Mutants of a 92-residue minibinder against a Fido domain-containing protein

Target, a Fido domain-containing protein from Pseudomonadota: MTIKSITNDLYETAAQYCVSLAKNHAFLDGNKRTAADCMLTFLVVNHIEPTMTSEQLFEWTLQIAISEIERHDLAQLLRTHSKPN
Starting design, the first incumbent: QLEEYFEEVLKPTNSTPKEKKKQTKAQVKAYKDILSHAPDKSPELIKAFNKAIKAGKKFANAPEGEDDKYYKKMIKAIIKLHKVLIRKVRSQ

Co-folded model of the target and the binder:
């Protein structure tokens, strides 16, 4: 996994976990949930608590899976919908 | 909030057993990477991640006919990990 070599930004890193898992195979509900789980786990381990609704979280994960938004777009959504602890 | 997210990511899906095992292999790989670079790793956090990783590997490699048993064990381990994560963010 090359995530550490791409960015030092925590929100960009969290978004990259989502991209990597959501786009790995066909657009399946399980891929979205796995991607969201790993992204959330990364944020929380790094003392970042997301504040979006669950609906927003899964909508954005779907948008990544179908390339409607890209990694940087999701990183900015996470940044504006999170609070550091 | 965090409880709601973590509950939602564990809801049942239409994934086949083969797809679930593939998803789990990717999840285990991500968990290992997340843990290896995590700040302030407590023994409790390390233990919870390792249990989830071990249970995930066991499910991913489960023999036909035992998939459900190991899947349920994996889900229980992930739930415990989620609880530890929630405590960590609230304490730090």
């Amino acid at each position: 996994m090359t995530i550490k070599s791409i960015t030092n930004d925590l929100y960009e890193t969290a978004a990259q976990y989502c991209v990597s898992l959501a786009k790995n195979h066909a657009f399946l509900d399980g891929n979205k949930r796995t991607a969201a789980d790993c992204m959330l786990t990364f944020l929380v381990v790094n003392h970042i608590e997301p504040t979006m609704t669950s609906e927003q979280l899964f909508e954005w994960t779907l948008q990544i899976a179908i390339s409607e938004i890209e990694r940087h777009d999701l990183a900015q959504l996470l940044r504006t919908h999170s609070k550091p602890n | 909030q965090l409880e709601e997210y973590f509950e939602e990511v564990l809801k049942p899906t239409n994934s086949t057993p083969k797809e679930k095992k593939k998803q789990t292999k990717a999840q285990v790989k991500a968990y290992k990477d997340i843990l290896s670079h995590a700040p302030d790793k407590s023994p409790e956090l390390i233990k919870a991640f390792n249990k989830a990783i071990k249970a995930g590997k066991k499910f991913a490699n489960a023999p036909e006919g035992e998939d459900d048993k190991y899947y349920k064990k994996m889900i229980k381990a992930i739930i415990k990990l989620h609880k530890v994560l929630i405590r960590k963010v609230r304490s730090q």

Many Fido domains attach phosphate-containing groups to other proteins. The binder's site on this one is built mostly from helices, with a strand and a few loops at its edge. Its centre is greasy: L40, T41, V44 and V45 lie on one target helix, with Y17, L21 and C38 nearby. Polar and charged residues surround this core, among them N24, D29, N31, R33 and D37, while H47, E49, P50 and M52 form a rim. Four binder helices cover the site. Helix 1 runs along L40, P50, S54 and F58, helix 2 crosses Y17, D37, C38 and T41, and helices 3 and 4 cover V44 and V45. Binder loops reach G30 on one side and H47 on the other. Whether a mutant binds better or worse is judged here by computation, from how a structure prediction model rates the modelled interface; neither the structures nor the outcomes are measured.

The first mutant carries A30→F, in the middle of helix 2, and is predicted to bind about as well as the incumbent, which stays in place. A30 is a small residue resting against the target's Y17 and C38. The phenylalanine keeps Y17, gives up C38 and extends to I3, S20 and L21. Elsewhere the binder's L2 loses P50, K22 loses H25 and Q27 loses C38. The larger aromatic surface probably gains contact at one end of the site while these losses offset it.

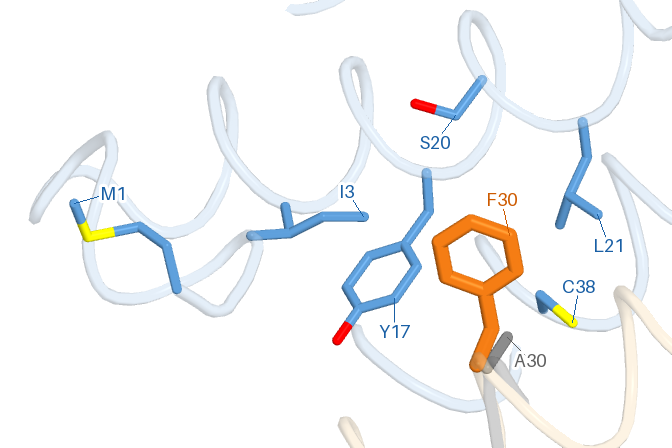
Close-up of A30→F, with the old side chain in gray, the new one in orange and target residues M1, I3, Y17, S20, L21 and C38 in blue. Here and below, any dashes link polar atoms that lie close in one sampled model; the text counts only contacts that most of the models share.

A38→M sits in the loop after helix 2, where the alanine only grazes the target's V45. In silico this mutant performs level with the incumbent and is not carried forward. The methionine makes firm contact with V45, as a longer nonpolar side chain can, but the neighbouring D40 loses its hydrogen bond to H47. The gain and the loss may roughly cancel.

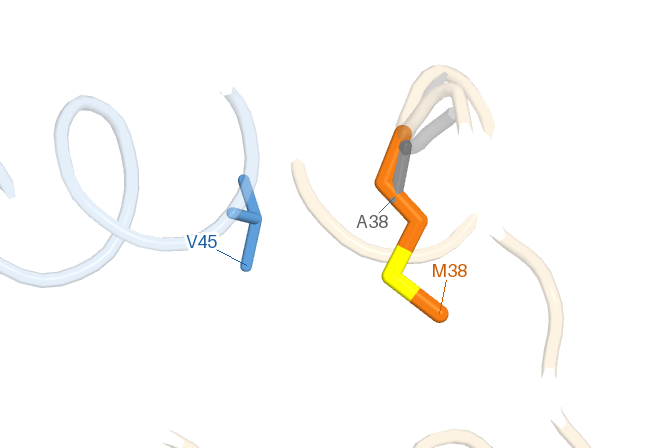
Close-up of A38→M, with target residue V45.

The next mutant joins L2→I, near the start of helix 1, to D33→S in helix 2. It is predicted to bind neither better nor worse, so the incumbent is kept. L2 touches the target's V44, E49 and P50, and isoleucine holds V44 and P50 but not E49. D33 hydrogen-bonds to Y17, and serine keeps that bond while also resting against the ring. Both replacements preserve the general character of their positions, which may be why the prediction hardly moves.

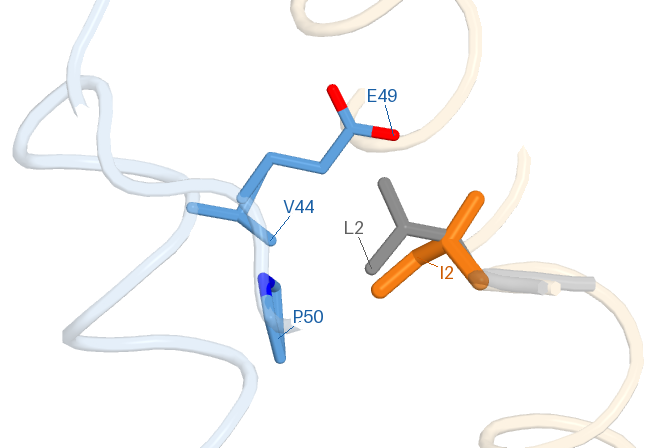
Close-up of L2→I, with target residues V44, E49 and P50.

V9→N in helix 1 is paired with D40→A in the loop near H47, and the double mutant is predicted to bind as tightly as the incumbent, without displacing it. V9 lies against the target's A36, D37 and F58; asparagine keeps D37 and F58 and loses A36. D40 hydrogen-bonds to H47, a bond alanine cannot make, and A40 is left without a lasting contact. Neither loss appears to weigh much in the prediction, though the pair cannot show what each replacement does alone.

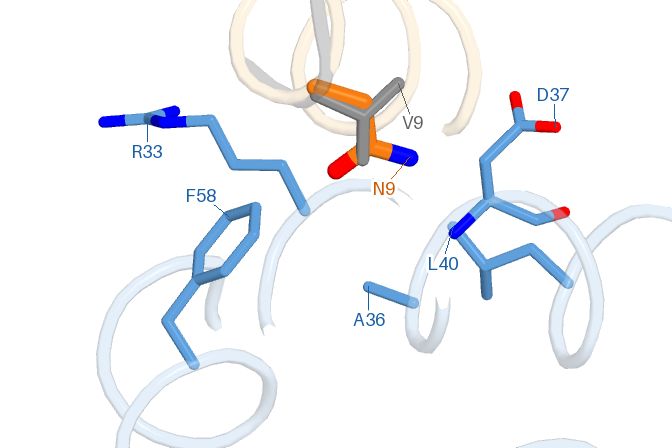
Close-up of V9→N, with target residues R33, A36, D37, L40 and F58.

S15→D, in the loop between helices 1 and 2, outperforms the incumbent in silico and becomes the new one. The serine lies close to the target's G30 without settling against it. The aspartate's side chain hydrogen-bonds to the backbone of G30, which fits a loop that offers polar backbone groups. D33 also gains contact with T2, while Q92 loses H47. Because this is a single replacement, the predicted gain belongs to it, and the longer, charged side chain is the likely reason.

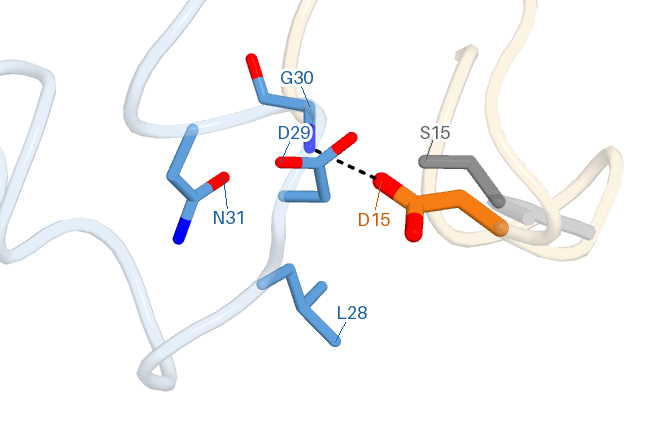
Close-up of S15→D, with target residues L28, D29, G30 and N31.

D40→E returns to the loop beside H47, this time with the acid kept and lengthened. The mutant is predicted to bind about as well as the incumbent and is set aside. The aspartate's hydrogen bond to H47 is lost, and the glutamate only brushes the histidine. Nearby, P39 gains V45, and the backbone of V89 gains a hydrogen bond to N85. Negative charge alone does not seem to preserve the H47 bond, and those new contacts may make up for it.

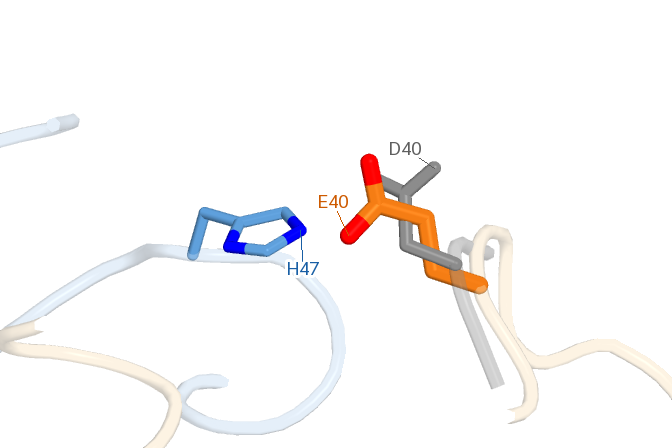
Close-up of D40→E, with target residue H47.

E4→D shortens an acidic side chain in helix 1, and the prediction stays level, so the incumbent remains. E4 sits at the fringe of the interface, just reaching the target's S54, and D4 does the same. The only other change is that D33 loses its contact with T2. With the charge unchanged and so little contact at stake, a flat result is unsurprising.

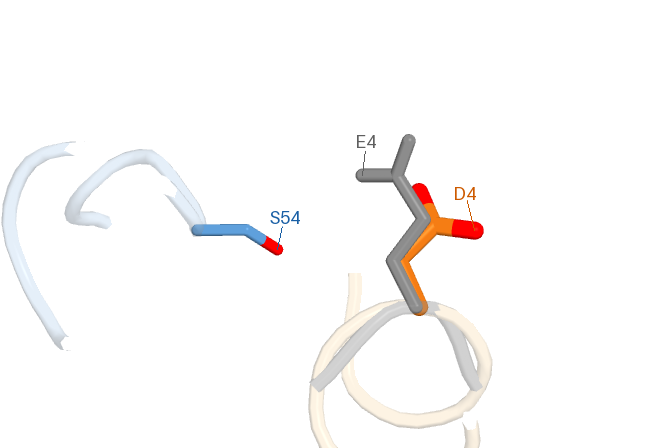
Close-up of E4→D, with target residue S54.

A38→S in the loop and L45→M in helix 3 are tried together. In silico the pair matches the incumbent, which is retained. S38 grazes V45 just as the alanine does. L45 has no lasting contact with the target, whereas M45 reaches V45, and R90 in helix 4 forms a salt bridge with the target's E49. These additions look favourable on paper, yet the contacts do not explain why the prediction fails to improve.

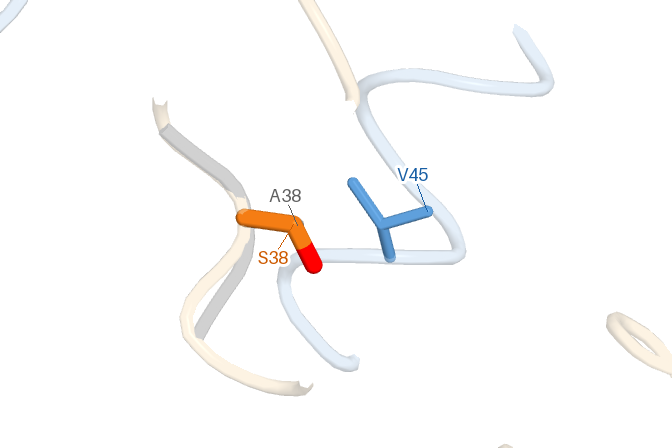
Close-up of A38→S, with target residue V45.

L2→I is then made alone, on the incumbent that carries D15. It is predicted to bind with much the same strength, and the leucine stays. Here L2 touches V44 and P50, and the isoleucine keeps only P50. Q1 beside it gains a hydrogen bond to the backbone of M52. The two side chains are similar in size and equally nonpolar, which likely makes them close to interchangeable at this edge of the site.

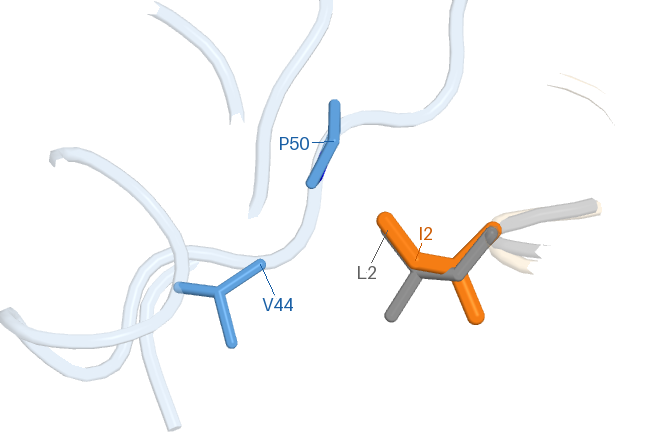
Close-up of L2→I, with target residues V44 and P50.

F6→M replaces an aromatic residue in helix 1 with a flexible nonpolar one. The mutant neither outperforms nor underperforms the incumbent in silico, and F6 is kept. The phenylalanine lies against the target's L40, and the methionine has no lasting target contact. This one contact may therefore count for little in the prediction.

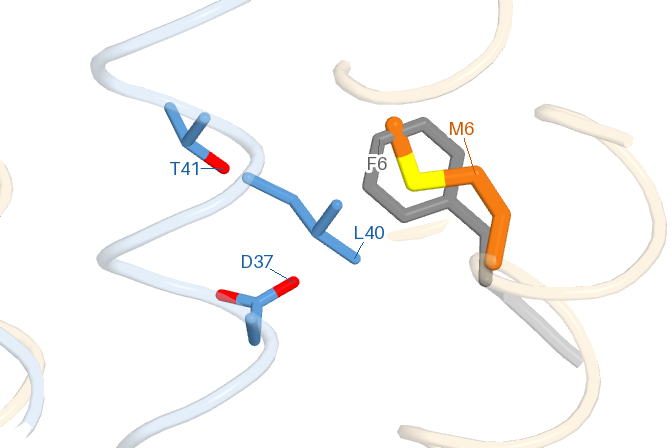
Close-up of F6→M, with target residues D37, L40 and T41.

F6→Q puts a polar side chain at the same position, and again the predicted binding is about equal, so the incumbent stands. Q6 loses L40 as M6 does. More changes around it: L2 loses P50, E8 loses its salt bridge with R33 and Y31 loses T41, while Q1 gains a hydrogen bond to the backbone of M52. The contacts lost outnumber those gained, and they do not account for the level prediction.

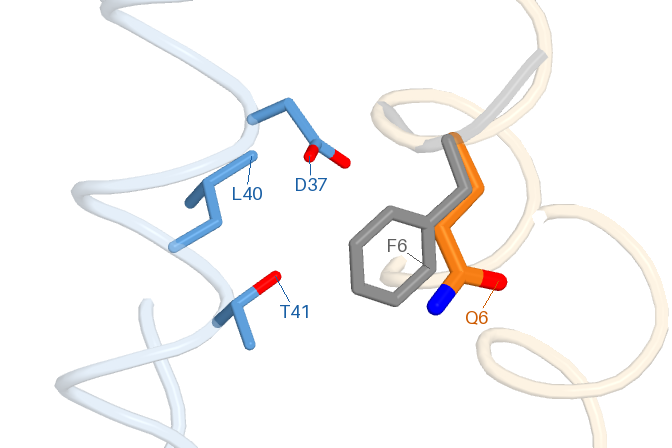
Close-up of F6→Q, with target residues D37, L40 and T41.

K22→S, in helix 2, trims a long, charged side chain. The mutant is predicted to bind about as tightly as the incumbent and is not adopted. K22 both touches and hydrogen-bonds to the target's H25, and the shorter serine does neither. Lysine is flexible and this contact lies toward the edge, so it may contribute little.

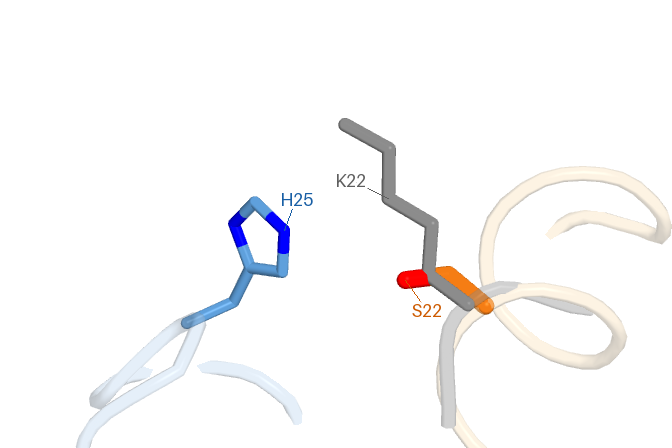
Close-up of K22→S, with target residue H25.

Y5→L in helix 1 is combined with A26→D in helix 2, and this double mutant is predicted to bind better than the incumbent, whose place it takes. Y5 touches the target's L40, P50, M52, S54 and L57 and hydrogen-bonds to the backbone of M52. L5 gives up that bond and P50 but keeps the other four residues. A26 rests on L21; D26 keeps that contact and adds a hydrogen bond to N24. Elsewhere F6 gains V44, D15 gains L28 and Q23 gains contact with N31, while V9 loses F58. A nonpolar residue suits the greasy patch around L40 and L57, and an acid suits the polar N24, but the two replacements were made together and the gain cannot be assigned to either.

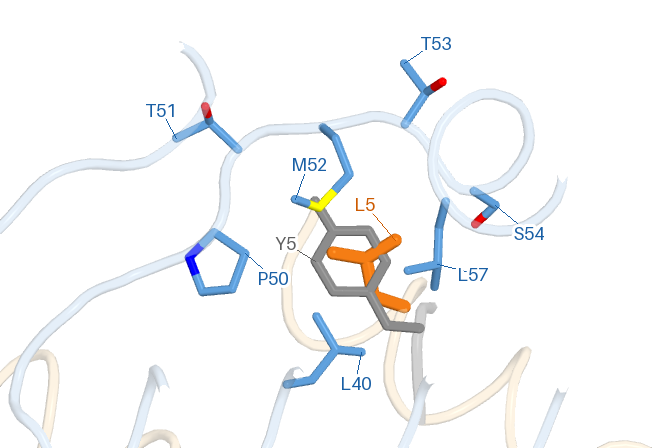
Close-up of Y5→L, with target residues L40, P50, T51, M52, T53, S54 and L57.

L5→T plus E8→R changes two helix 1 positions in the incumbent. The pair is predicted to bind about as well, and neither is carried forward. T5 keeps L40, S54 and L57 but loses M52. E8 holds the target's R33 by a salt bridge and a backbone hydrogen bond; R8 keeps only the backbone bond, since like charges cannot form the bridge, and hydrogen-bonds to S54 instead. V9 regains F58, the backbone of K11 gains a hydrogen bond to R33, and T13 gains contact with R33. These additions may compensate for the lost bridge.

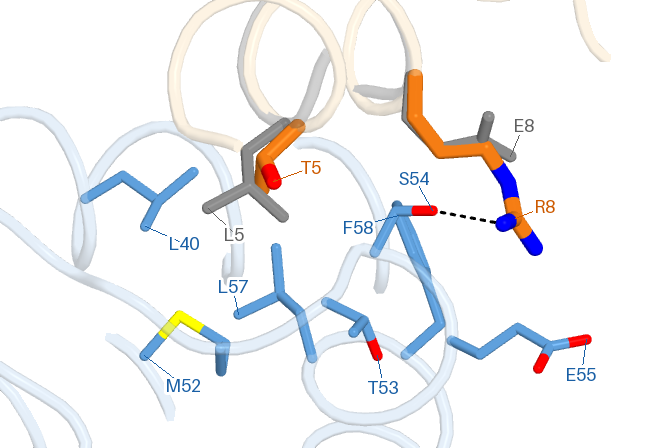
Close-up of L5→T and E8→R, with target residues L40, M52, T53, S54, E55, L57 and F58.

K11→Y, in the loop after helix 1, leaves the predicted binding where it is, and the incumbent holds. K11 only skirts the target's R33, and so does the tyrosine despite its larger, aromatic side chain. E8 loses its salt bridge with R33 in this model. The new ring finds no firm partner, which probably explains the lack of gain.

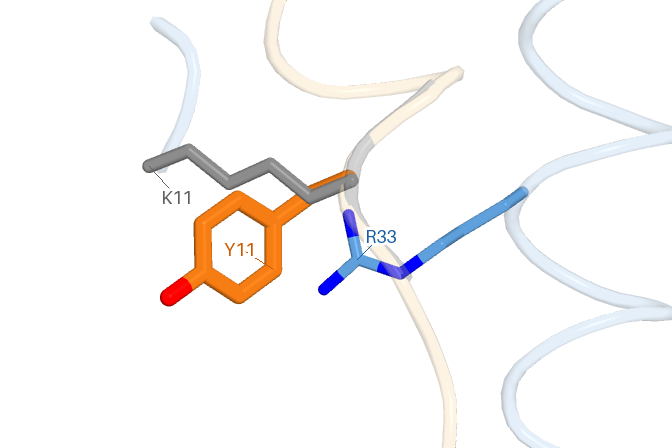
Close-up of K11→Y, with target residue R33.

Q23→I in helix 2 is made with R90→K in helix 4, and in silico the mutant stays level with the incumbent, which is kept. Q23 touches G30 and N31 and hydrogen-bonds to N31. The isoleucine loses the bond but touches L28, G30, N31 and T34. K90 loses the salt bridge R90 makes with E49, although the charge is the same. D15 gains a hydrogen bond to the backbone of D29 but loses L28, F6 loses V44 and Y31 loses T41. Wider nonpolar contact at position 23 may offset some of the lost polar ones.

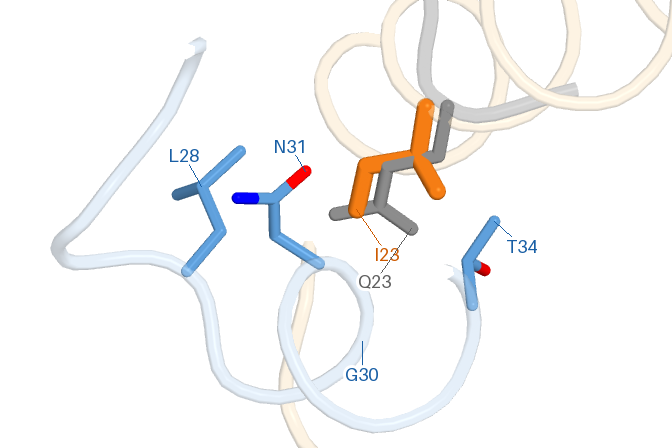
Close-up of Q23→I, with target residues L28, G30, N31 and T34.

H82→K, in helix 4, is predicted to bind neither more tightly nor more weakly than the incumbent, so the histidine remains. H82 hydrogen-bonds to the target's D37. The lysine forms a salt bridge with D37 and a hydrogen bond to T41, as a positive charge beside an acid allows. V9 gains F58, but E8 loses its salt bridge with R33 and L85 loses T41. The stronger local pairing may be offset by those losses.

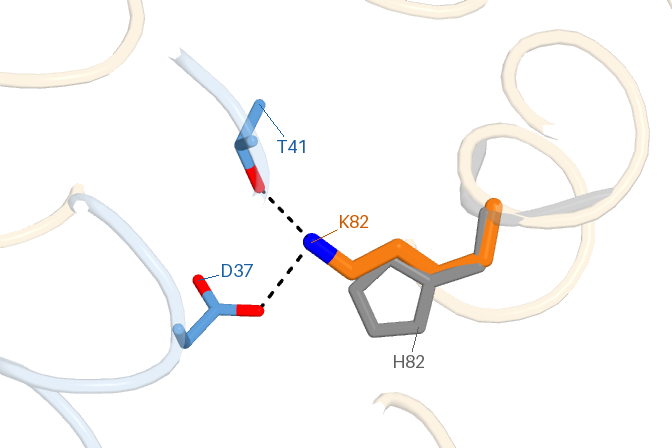
Close-up of H82→K, with target residues D37 and T41.

The overall best is the incumbent carrying S15→D, Y5→L and A26→D, predicted to bind better than the starting design: QLEELFEEVLKPTNDTPKEKKKQTKDQVKAYKDILSHAPDKSPELIKAFNKAIKAGKKFANAPEGEDDKYYKKMIKAIIKLHKVLIRKVRSQ

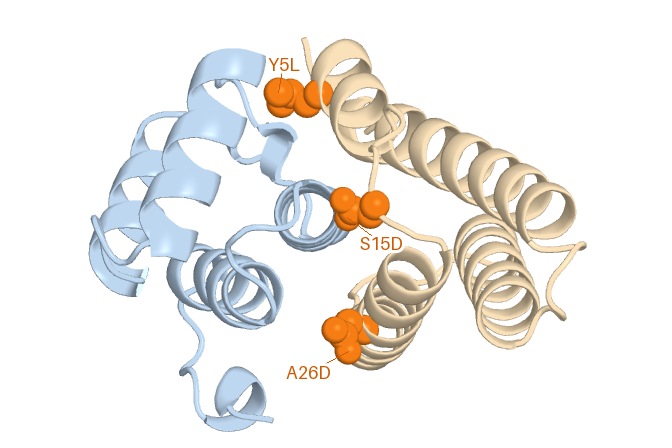
The whole final complex, with the target in pale blue, the binder in pale orange and the side chains that differ from the start as orange spheres.

The predictions favor a binder that covers the greasy centre of this target and meets the polar groups around it. In the final model, I34, F49 and L85 carry the centre, lying against T41, V45 and their neighbours; nonpolar side chains fit there, though none of these three was varied. At position 5 a leucine serves the patch formed by L40, M52, S54 and L57, but its benefit is known only together with D26, and threonine also held level when paired with E8→R. At position 26, beside L21 and N24, an acid is favored with the same doubt. The clearest lesson is at position 15, where a short acid that can hydrogen-bond to the backbone of G30 improves the prediction by itself.

Other positions are more forgiving. Position 2 accepts leucine or isoleucine, and position 6 accepts phenylalanine, methionine or glutamine. Position 82, facing D37, accepts histidine or lysine, and position 40 tolerates losing its bond to H47. No replacement here is predicted to bind worse, so what to avoid remains an inference: uncovering the greasy centre, placing an acid against D37, or spending changes on fringe positions such as 4, 11 and 22, where the prediction did not respond. Nor should a new contact be taken as a gain in itself, since several mutants add contacts and are predicted to bind no better.